# Editing a nanobody against CTO1 family protein C17G9.12c

The target is CTO1 family protein C17G9.12c from Schizosaccharomyces pombe.

Target sequence: MLYIVDFDETITTYDTIHLLAEAVNKPEEWSVISDKYWQEYLAWREALPHSTTLTSYLPLLGGSRYLEEASIKRIEKSQYFSGLSEGALDNIVQLITLRAGFVEFINALVPDLRVSKTIFHVLSVNWSARVIEQTLLHHTDLTADLLCVHANDFDFDTSTNTTNGRILARNASSLLMNSTDKVREFRRIVQTDAVSSPLNVVYIGDSPTDFGCLQISPISILMRSNQKYYDILSRFEDVQLVDISEFPVQKAVPGKKIIYTCSDWCAIQKAFLA

Starting nanobody, numbered sequentially along the chain: EVQLVESGGGLVQPGGSLRLSCAASGFTVSSHYMSWVRQAPGKGLEWIGRIYTSGSTSYNPSLKSLVTISRDNSKNTLYLQMNSLRAEDTATYYCARSHWYRTGSDYWGQGTTVTVSS

Computed backbone of the complex, before any changes:
């Protein structure tokens, strides 16, 4: 099995990007930056045309690139994330809680990871690949050689050994900001790791940034972090939502993509590892 | 299921004060960014302020002196205190659970209407 997994609200109980902003502890400066993004996002969201299919919805999600790029440019211009030490980033790890059953699932997977019977990747729009890596290494039996994180990361000034205020791609061809970027990197991971082996590919995610990967993955799991995202997918004519307890479905509805749903990792472990 | 239900709107005189509530269910308020947003009749959405998981707050600079955001974790409820209200503060007020750092990560309530009129 080739696992490709979102981080925030899929592996973690809650979104963790806000913890990065709080570690800087300049809330007035942050509000100026995040306020502008929020206003642009709401305007873009209200202008979206109605879609009846996931296939027609995905290109519209890609239209967010300009506001995501503008947000990153504002963050970099302000130097908001300049001056964080590795220790400051590592302290965030202790504030992160993992979704029920993940530690048990991943620790049960480790023996197969060591012999390459299975492969595990994280694919995320998060801004700190370091925080992702340290969270997984701290809370699980994973070792650095068994884990590959595809995300954004803070760049470091080698003279001060602190962050320099820039956000760059890590283990990705360019920044990961939206659903289209995740699909690009998903395809790159599959092409690299599935070359000579008939590994089944599983994508696990929770939010609209995952919807492109959920459409194209052979096995797709929606982690139910927010009922709104379930409801969006349930209205699409080309999607069939199925509880993970019914895995594998014997007979698919023609013209519909099966996306399995669950609320925790215990359900995934029961379906795949039992 | 995630639900946000705003309440406490109504008619208030100019210079008056009002406290809005947002009752949350299906998640823990203190574990997310929570925001207040408003929309005046015929106008776009305007961000009011945010409370972080730490309990620290940030506000729209134009509203900073007029508003205070707080929460009661035992009631899983978010509050907006508004003071010195003006006719231009007439709007529908929404609470939202937002991930302003990721595209498409938002959730908001149905809103409560505040009318400032003499």
């Amino acid at each position: 099995m080739l696992y490709i997994v979102d981080f925030d609200e899929t592996i973690t109980t809650y979104d963790t990007i806000h913890l990065l902003a709080e570690a800087v502890n300049k809330p007035e400066e942050w509000s100026v930056i995040s306020d502008k993004y929020w206003q642009e996002y709401l305007a873009w969201r209200e202008a979206l045309p109605h879609s009846t299919t996931l296939t027609s919805y995905l290109p519209l999600l890609g239209g967010s690139r300009y506001l995501e790029e503008a947000s990153i440019k504002r963050i970099e211009k302000s130097q908001y994330f300049s001056g964080l030490s590795e220790g400051a980033l590592d302290n965030i790890v202790q504030l992160i809680t993992l979704r029920a059953g993940f530690v048990e699932f991943i620790n049960a997977l480790v023996p197969d990871l060591r012999v390459s019977k299975t492969i595990f990747h994280v694919l995320s729009v998060n801004w700190s690949a370091r925080v992702i890596e340290q969270t997984l290494l701290h809370h699980t039996d994973l070792t650095a050689d068994l884990l590959c994180v595809h995300a954004n990361d803070f760049d470091f000034d080698t003279s001060t050994n602190t962050t320099n205020g820039r956000i760059l791609a890590r283990n990705a061809s360019s920044l990961l900001m939206n659903s289209t970027d995740k699909v690009r990197e998903f395809r790159r991971i599959v092409q690299t790791d599935a070359v000579s082996s008939p590994l089944n590919v599983v994508y696990i995610g929770d939010s609209p940034t995952d919807f492109g990967c959920l459409q194209i993955s052979p096995i797709s799991i929606l982690m139910r972090s927010n009922q709104k995202y379930y409801d969006i997918l349930s209205r699409f004519e080309d999607v069939q939502l199925v509880d993970i307890s019914e895995f594998p479905v014997q007979k698919a509805v023609p013209g519909k993509k099966i996306i399995y749903t669950c609320s925790d990792w215990c359900a995934i472990q029961k379906a795949f590892l039992a | 299921e995630v639900q946000l239900v705003e309440s406490g709107g109504g008619l208030v005189q100019p210079g008056g004060s009002l406290r809005l509530s947002c009752a949350a269910s299906g998640f823990t308020v203190s574990s997310h960014y929570m925001s207040w947003v408003r929309q005046a009749p015929g106008k776009g959405l305007e961000w009011i302020g945010r409370i972080y998981t730490s309990g620290s707050t940030s506000y729209n600079p134009s509203l900073k002196s007029l508003v205070t955001i707080s929460r009661d974790n035992s009631k899983n409820t978010l509050y907006l205190q508004m003071n010195s209200l003006r006719a231009e503060d007439t709007a529908t007020y929404y609470c939202a659970r937002s991930h302003w750092y990721r595209t498409g990560s938002d959730y908001w309530g149905q809103g409560t209407t505040v009318t400032v009129s003499s």

All structures and effects described here come from computation, not from experiment.

## Trial 1: p.His99Tyr and p.Gly104Val

Do two bulkier residues in the binder's CDR3, p.His99Tyr and p.Gly104Val, make a difference?

Predicted binding is unchanged and poor. Neither version can be placed reliably on the target, so the starting nanobody remains the working design.

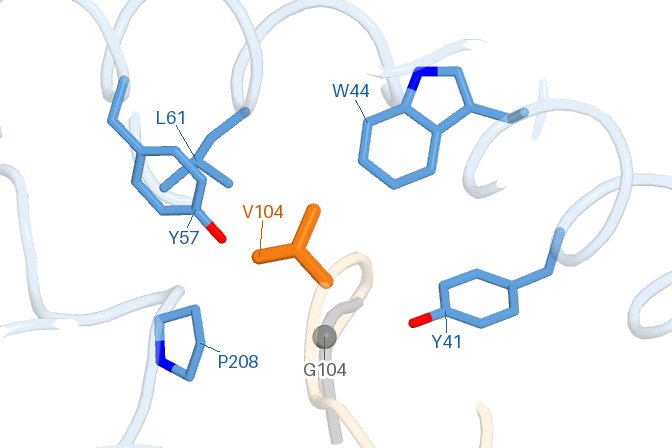
The p.Gly104Val edit near target Tyr41, Trp44 and Pro208, with the old residue gray, the new orange and the target's residues blue. The close-ups each come from a single predicted structure, whose polar contacts are dashed; the text counts only contacts that most of the models share.

## Trial 2: p.His32Asn, p.His99Gln and p.Ser105Lys

What happens when p.His32Asn in CDR1 joins p.His99Gln and p.Ser105Lys in CDR3?

Predicted binding stays just as poor. These polar replacements yield no dependable binding arrangement and are dropped.

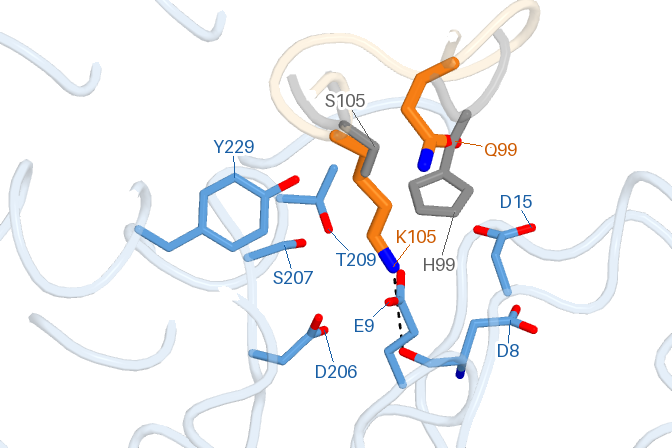
The p.Ser105Lys and p.His99Gln edits, with target Glu9, Asp15, Asp206 and Tyr229.

## Trial 3: p.His32Asn and p.His99Met

How does p.His32Asn fare alongside p.His99Met?

The predicted gain is large, and this becomes the working design. The binder now adopts a defined position, with its Met99 against target Asp15, while its Asn32 makes no lasting contact. Flexible methionine may fit where histidine, tyrosine and glutamine do not, but neither edit is tested alone.

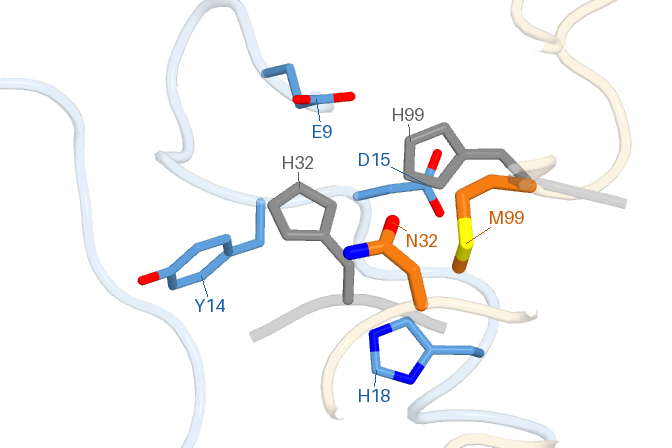
The p.His99Met and p.His32Asn edits, with target Glu9, Tyr14, Asp15 and His18.

## Trial 4: p.Ser98Asp

What does a negative charge in CDR3, from p.Ser98Asp, do?

Predicted binding is improved, and the edit is kept. Both serine and aspartate rest against target Trp38, so the contacts do not explain the gain.

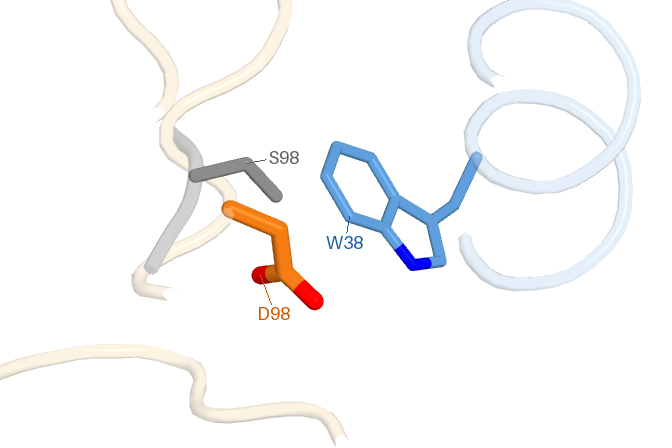
The p.Ser98Asp edit beside target Trp38.

## Trial 5: p.Arg102Tyr

What follows when p.Arg102Tyr trades a CDR3 charge for an aromatic ring?

The variant is predicted to bind far more weakly and is discarded. Binder Arg102 forms salt bridges with target Glu9, Asp15 and Asp206, and hydrogen bonds with Ser207 and the Asp8 backbone. Tyrosine lies against target Val125 and Thr209 and bonds through its backbone to Tyr37. It cannot offset the acidic cluster's charge, which probably explains the loss.

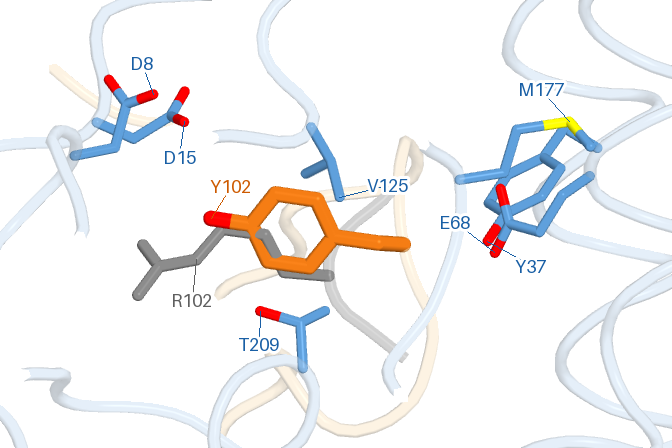
The p.Arg102Tyr edit, with target Asp8, Asp15, Tyr37, Val125 and Thr209.

## Trial 6: p.Ser56Arg, p.Tyr101Trp and p.Arg102Tyr

Does the picture change if p.Ser56Arg in CDR2 and p.Tyr101Trp in CDR3 accompany p.Arg102Tyr?

The predicted effect is again strongly negative, and the working design stands. Binder Arg56 gains a salt bridge to target Glu28, and binder Trp101 meets target Ile17, His18, Trp30 and Trp127. These additions apparently cannot replace the salt bridges of binder Arg102.

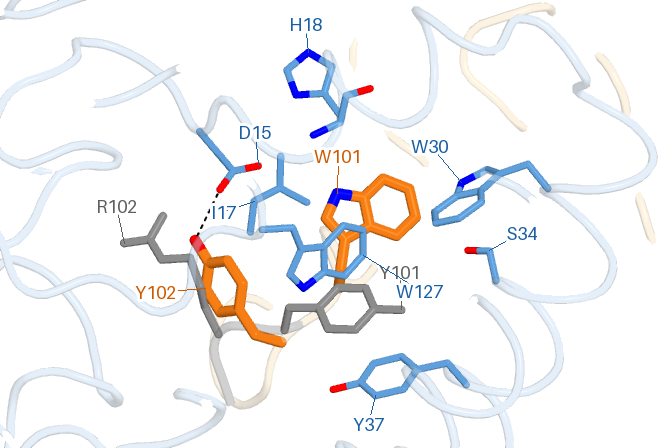
The p.Tyr101Trp and p.Arg102Tyr edits, with target Asp15, Ile17, Trp30 and Trp127.

## Trial 7: p.Ser56Arg, p.Asp98Val and p.Met99Gln

What about p.Ser56Arg with the CDR3 edits p.Asp98Val and p.Met99Gln?

A large predicted loss results, so none is kept. Binder Arg56 hydrogen-bonds to target Ser31, and binder Val98 still touches target Trp38. Binder Gln99 exchanges methionine's packing against target Asp15 for a hydrogen bond to Glu9. Removing Asp98 and Met99, both introduced with earlier gains, is the likely cause, though their shares cannot be separated.

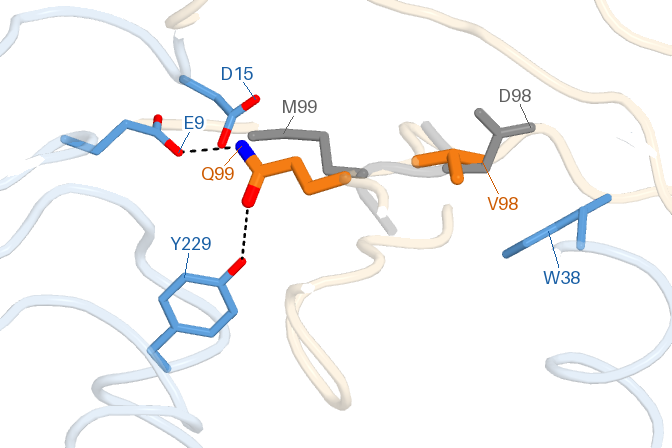
The p.Met99Gln and p.Asp98Val edits, with target Glu9, Asp15 and Trp38.

## Trial 8: p.Trp100Ile and p.Tyr101Trp

What comes of moving tryptophan one step along CDR3 with p.Trp100Ile and p.Tyr101Trp?

The pair is predicted to be advantageous and enters the working design. Binder Ile100 has no persistent contact, but its neighbor Trp101 takes over target Trp30, Tyr37 and Trp127 from the former tryptophan. It also reaches target Ile17 and Ser34 and retains tyrosine's hydrogen bond to Ser71. The ring may cover this largely hydrophobic patch better from its new position.

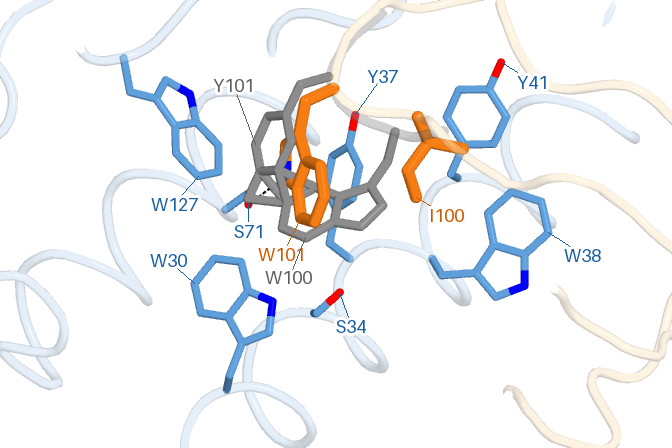
The p.Tyr101Trp and p.Trp100Ile edits, with target Trp30, Tyr37, Ser71 and Trp127.

## Trial 9: p.Ser56Arg

What does p.Ser56Arg contribute by itself?

Predicted binding is essentially unchanged, so serine stays. It only grazes target Pro27, whereas arginine leans on Pro27 and forms a salt bridge with Glu28. Other contacts come and go, perhaps cancelling any benefit.

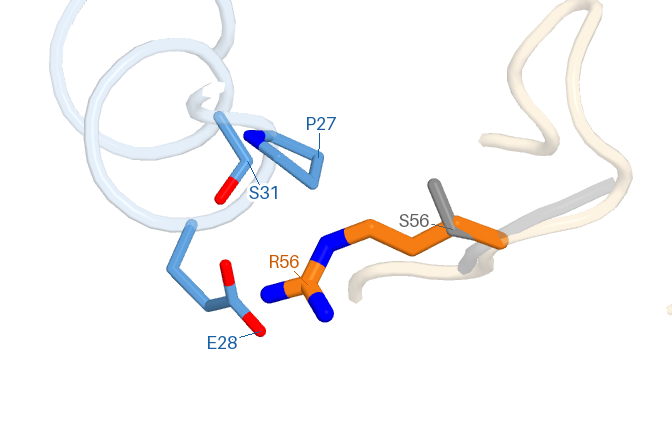
The p.Ser56Arg edit, with target Pro27, Glu28 and Ser31.

## Trial 10: p.Arg102His

How does a shorter polar side chain, from p.Arg102His, compare?

It is predicted to be severely damaging and is not adopted. Histidine hydrogen-bonds to target Asp15 and touches Ile17, but arginine's salt bridges vanish. Being mostly uncharged, it probably lacks the charge as well as the reach for the acidic cluster.

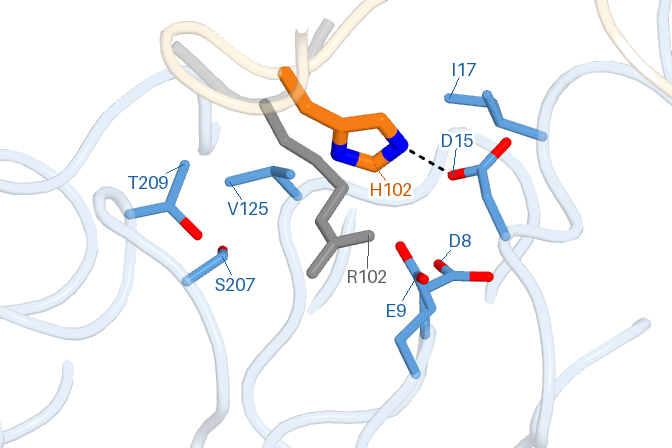
The p.Arg102His edit, with target Asp8, Glu9, Asp15 and Ile17.

## Trial 11: p.Ser58Arg, p.Asp98Ile and p.Arg102Leu

What is the effect of p.Ser58Arg in CDR2 with the hydrophobic edits p.Asp98Ile and p.Arg102Leu?

Predicted binding is sharply reduced, and all three are set aside. The binder no longer has a reliable placement. Losing its Arg102 is a plausible cause, but the edits also remove its favorable Asp98 and the serine that hydrogen-bonds to target Asp35.

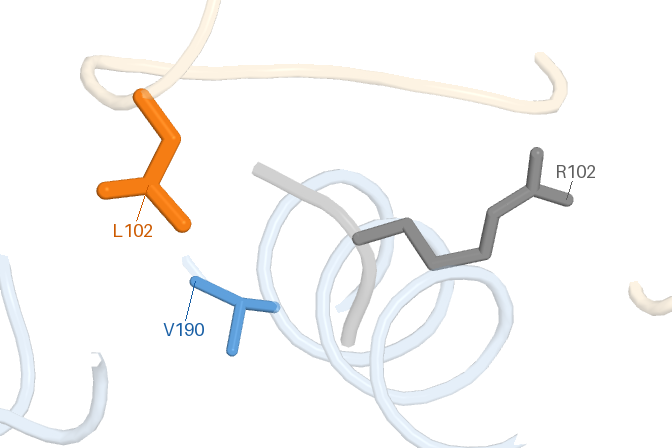
The p.Arg102Leu edit near target Val190, with the old binder overlaid on the new placement.

## Trial 12: p.Ile100Val and p.Trp101Ser

How does the design respond when p.Ile100Val and p.Trp101Ser shrink two CDR3 side chains?

It is predicted to bind more tightly, and both edits carry forward. Unlike isoleucine, binder Val100 nestles against target Ile17, His18 and Trp30. Binder Ser101 keeps only target Ile17 and Trp127 from tryptophan's partners but adds a hydrogen bond to Glu68. Together, the smaller residues may let the loop seat better.

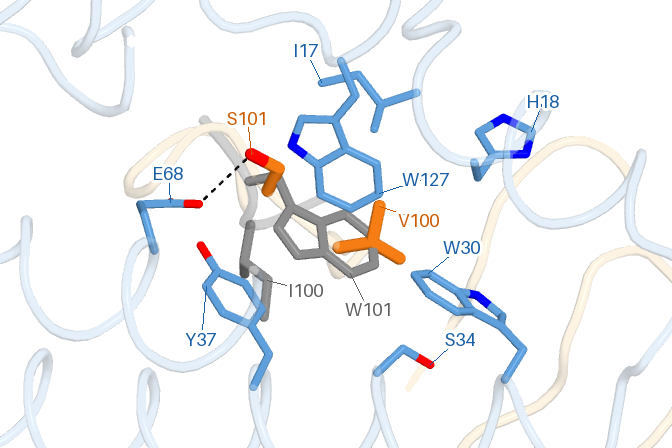
The p.Trp101Ser and p.Ile100Val edits, with target Ile17, His18, Trp30, Glu68 and Trp127.

## Trial 13: p.Ser101His

What if p.Ser101His puts a ring at this CDR3 position again?

There is a slight predicted loss, so serine remains. Histidine keeps target Glu68 and Trp127 and adds Tyr37 and Ser71, but gives up Ile17. Hydrogen bonds from binder Tyr33 and Tyr52 to target Glu22 and Ser34 also disappear, possibly outweighing the new contacts.

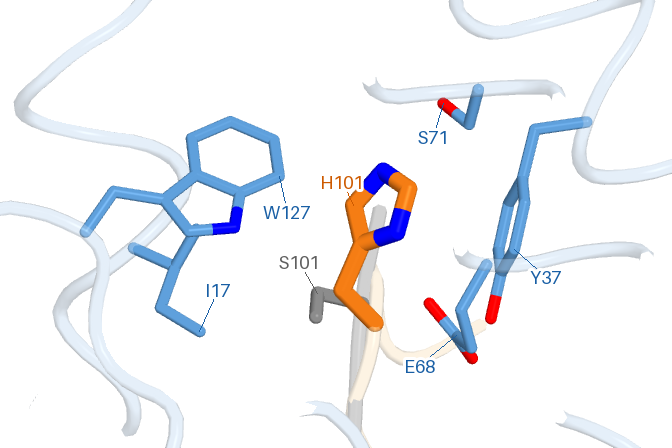
The p.Ser101His edit, with target Ile17, Tyr37, Glu68, Ser71 and Trp127.

## Trial 14: p.Arg50Tyr

Where does an aromatic replacement in CDR2, p.Arg50Tyr, lead?

The predicted effect is strongly negative, and arginine is retained. Binder Arg50 forms a salt bridge with target Asp35 and a hydrogen bond with Ser34. With tyrosine, no dependable complex emerges, suggesting that these links anchor the binder.

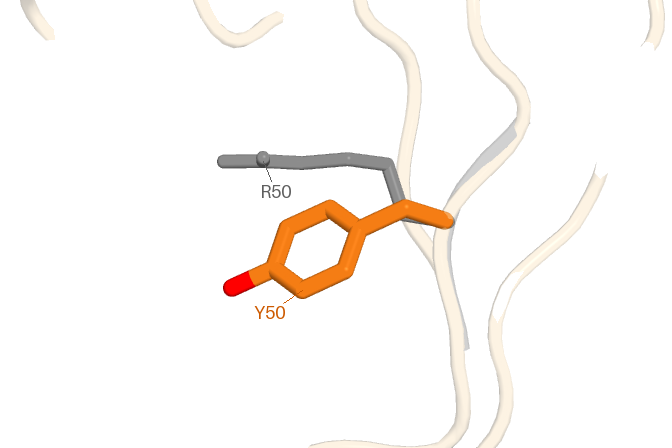
The p.Arg50Tyr edit, with the old binder overlaid on the new placement and no target residue near enough to draw.

## What the predictions favor

The best design comes from trial 12. It carries p.His32Asn, p.Ser98Asp, p.His99Met, p.Trp100Val and p.Tyr101Ser, with a confidently modelled interface and a large predicted gain over the start.

Final sequence: EVQLVESGGGLVQPGGSLRLSCAASGFTVSSNYMSWVRQAPGKGLEWIGRIYTSGSTSYNPSLKSLVTISRDNSKNTLYLQMNSLRAEDTATYYCARDMVSRTGSDYWGQGTTVTVSS

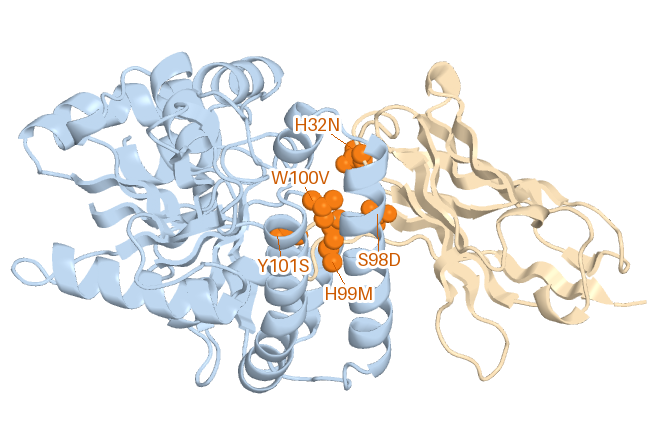
The final complex, with the target pale blue, the binder pale orange and side chains that differ from the start as orange spheres.

The predictions favor two binder arginines: Arg102 in the target's acidic cluster of Glu9, Asp15 and Asp206, and Arg50 opposite target Asp35. In CDR3 they prefer Asp98 beside target Trp38, and flexible, nonpolar Met99, which ends up against target Tyr37, Trp38 and Tyr41. The binder's unedited framework residues Trp47 and Trp108 also cover target Trp38 and Leu42.

At binder positions 100 and 101, the best pairing tried is a small hydrophobic residue followed by a small hydrogen-bonding one, although tryptophan at 101 is also accommodated. The predictions argue against replacing either arginine with a neutral residue, and against assuming that an extra salt bridge or hydrogen bond means tighter binding.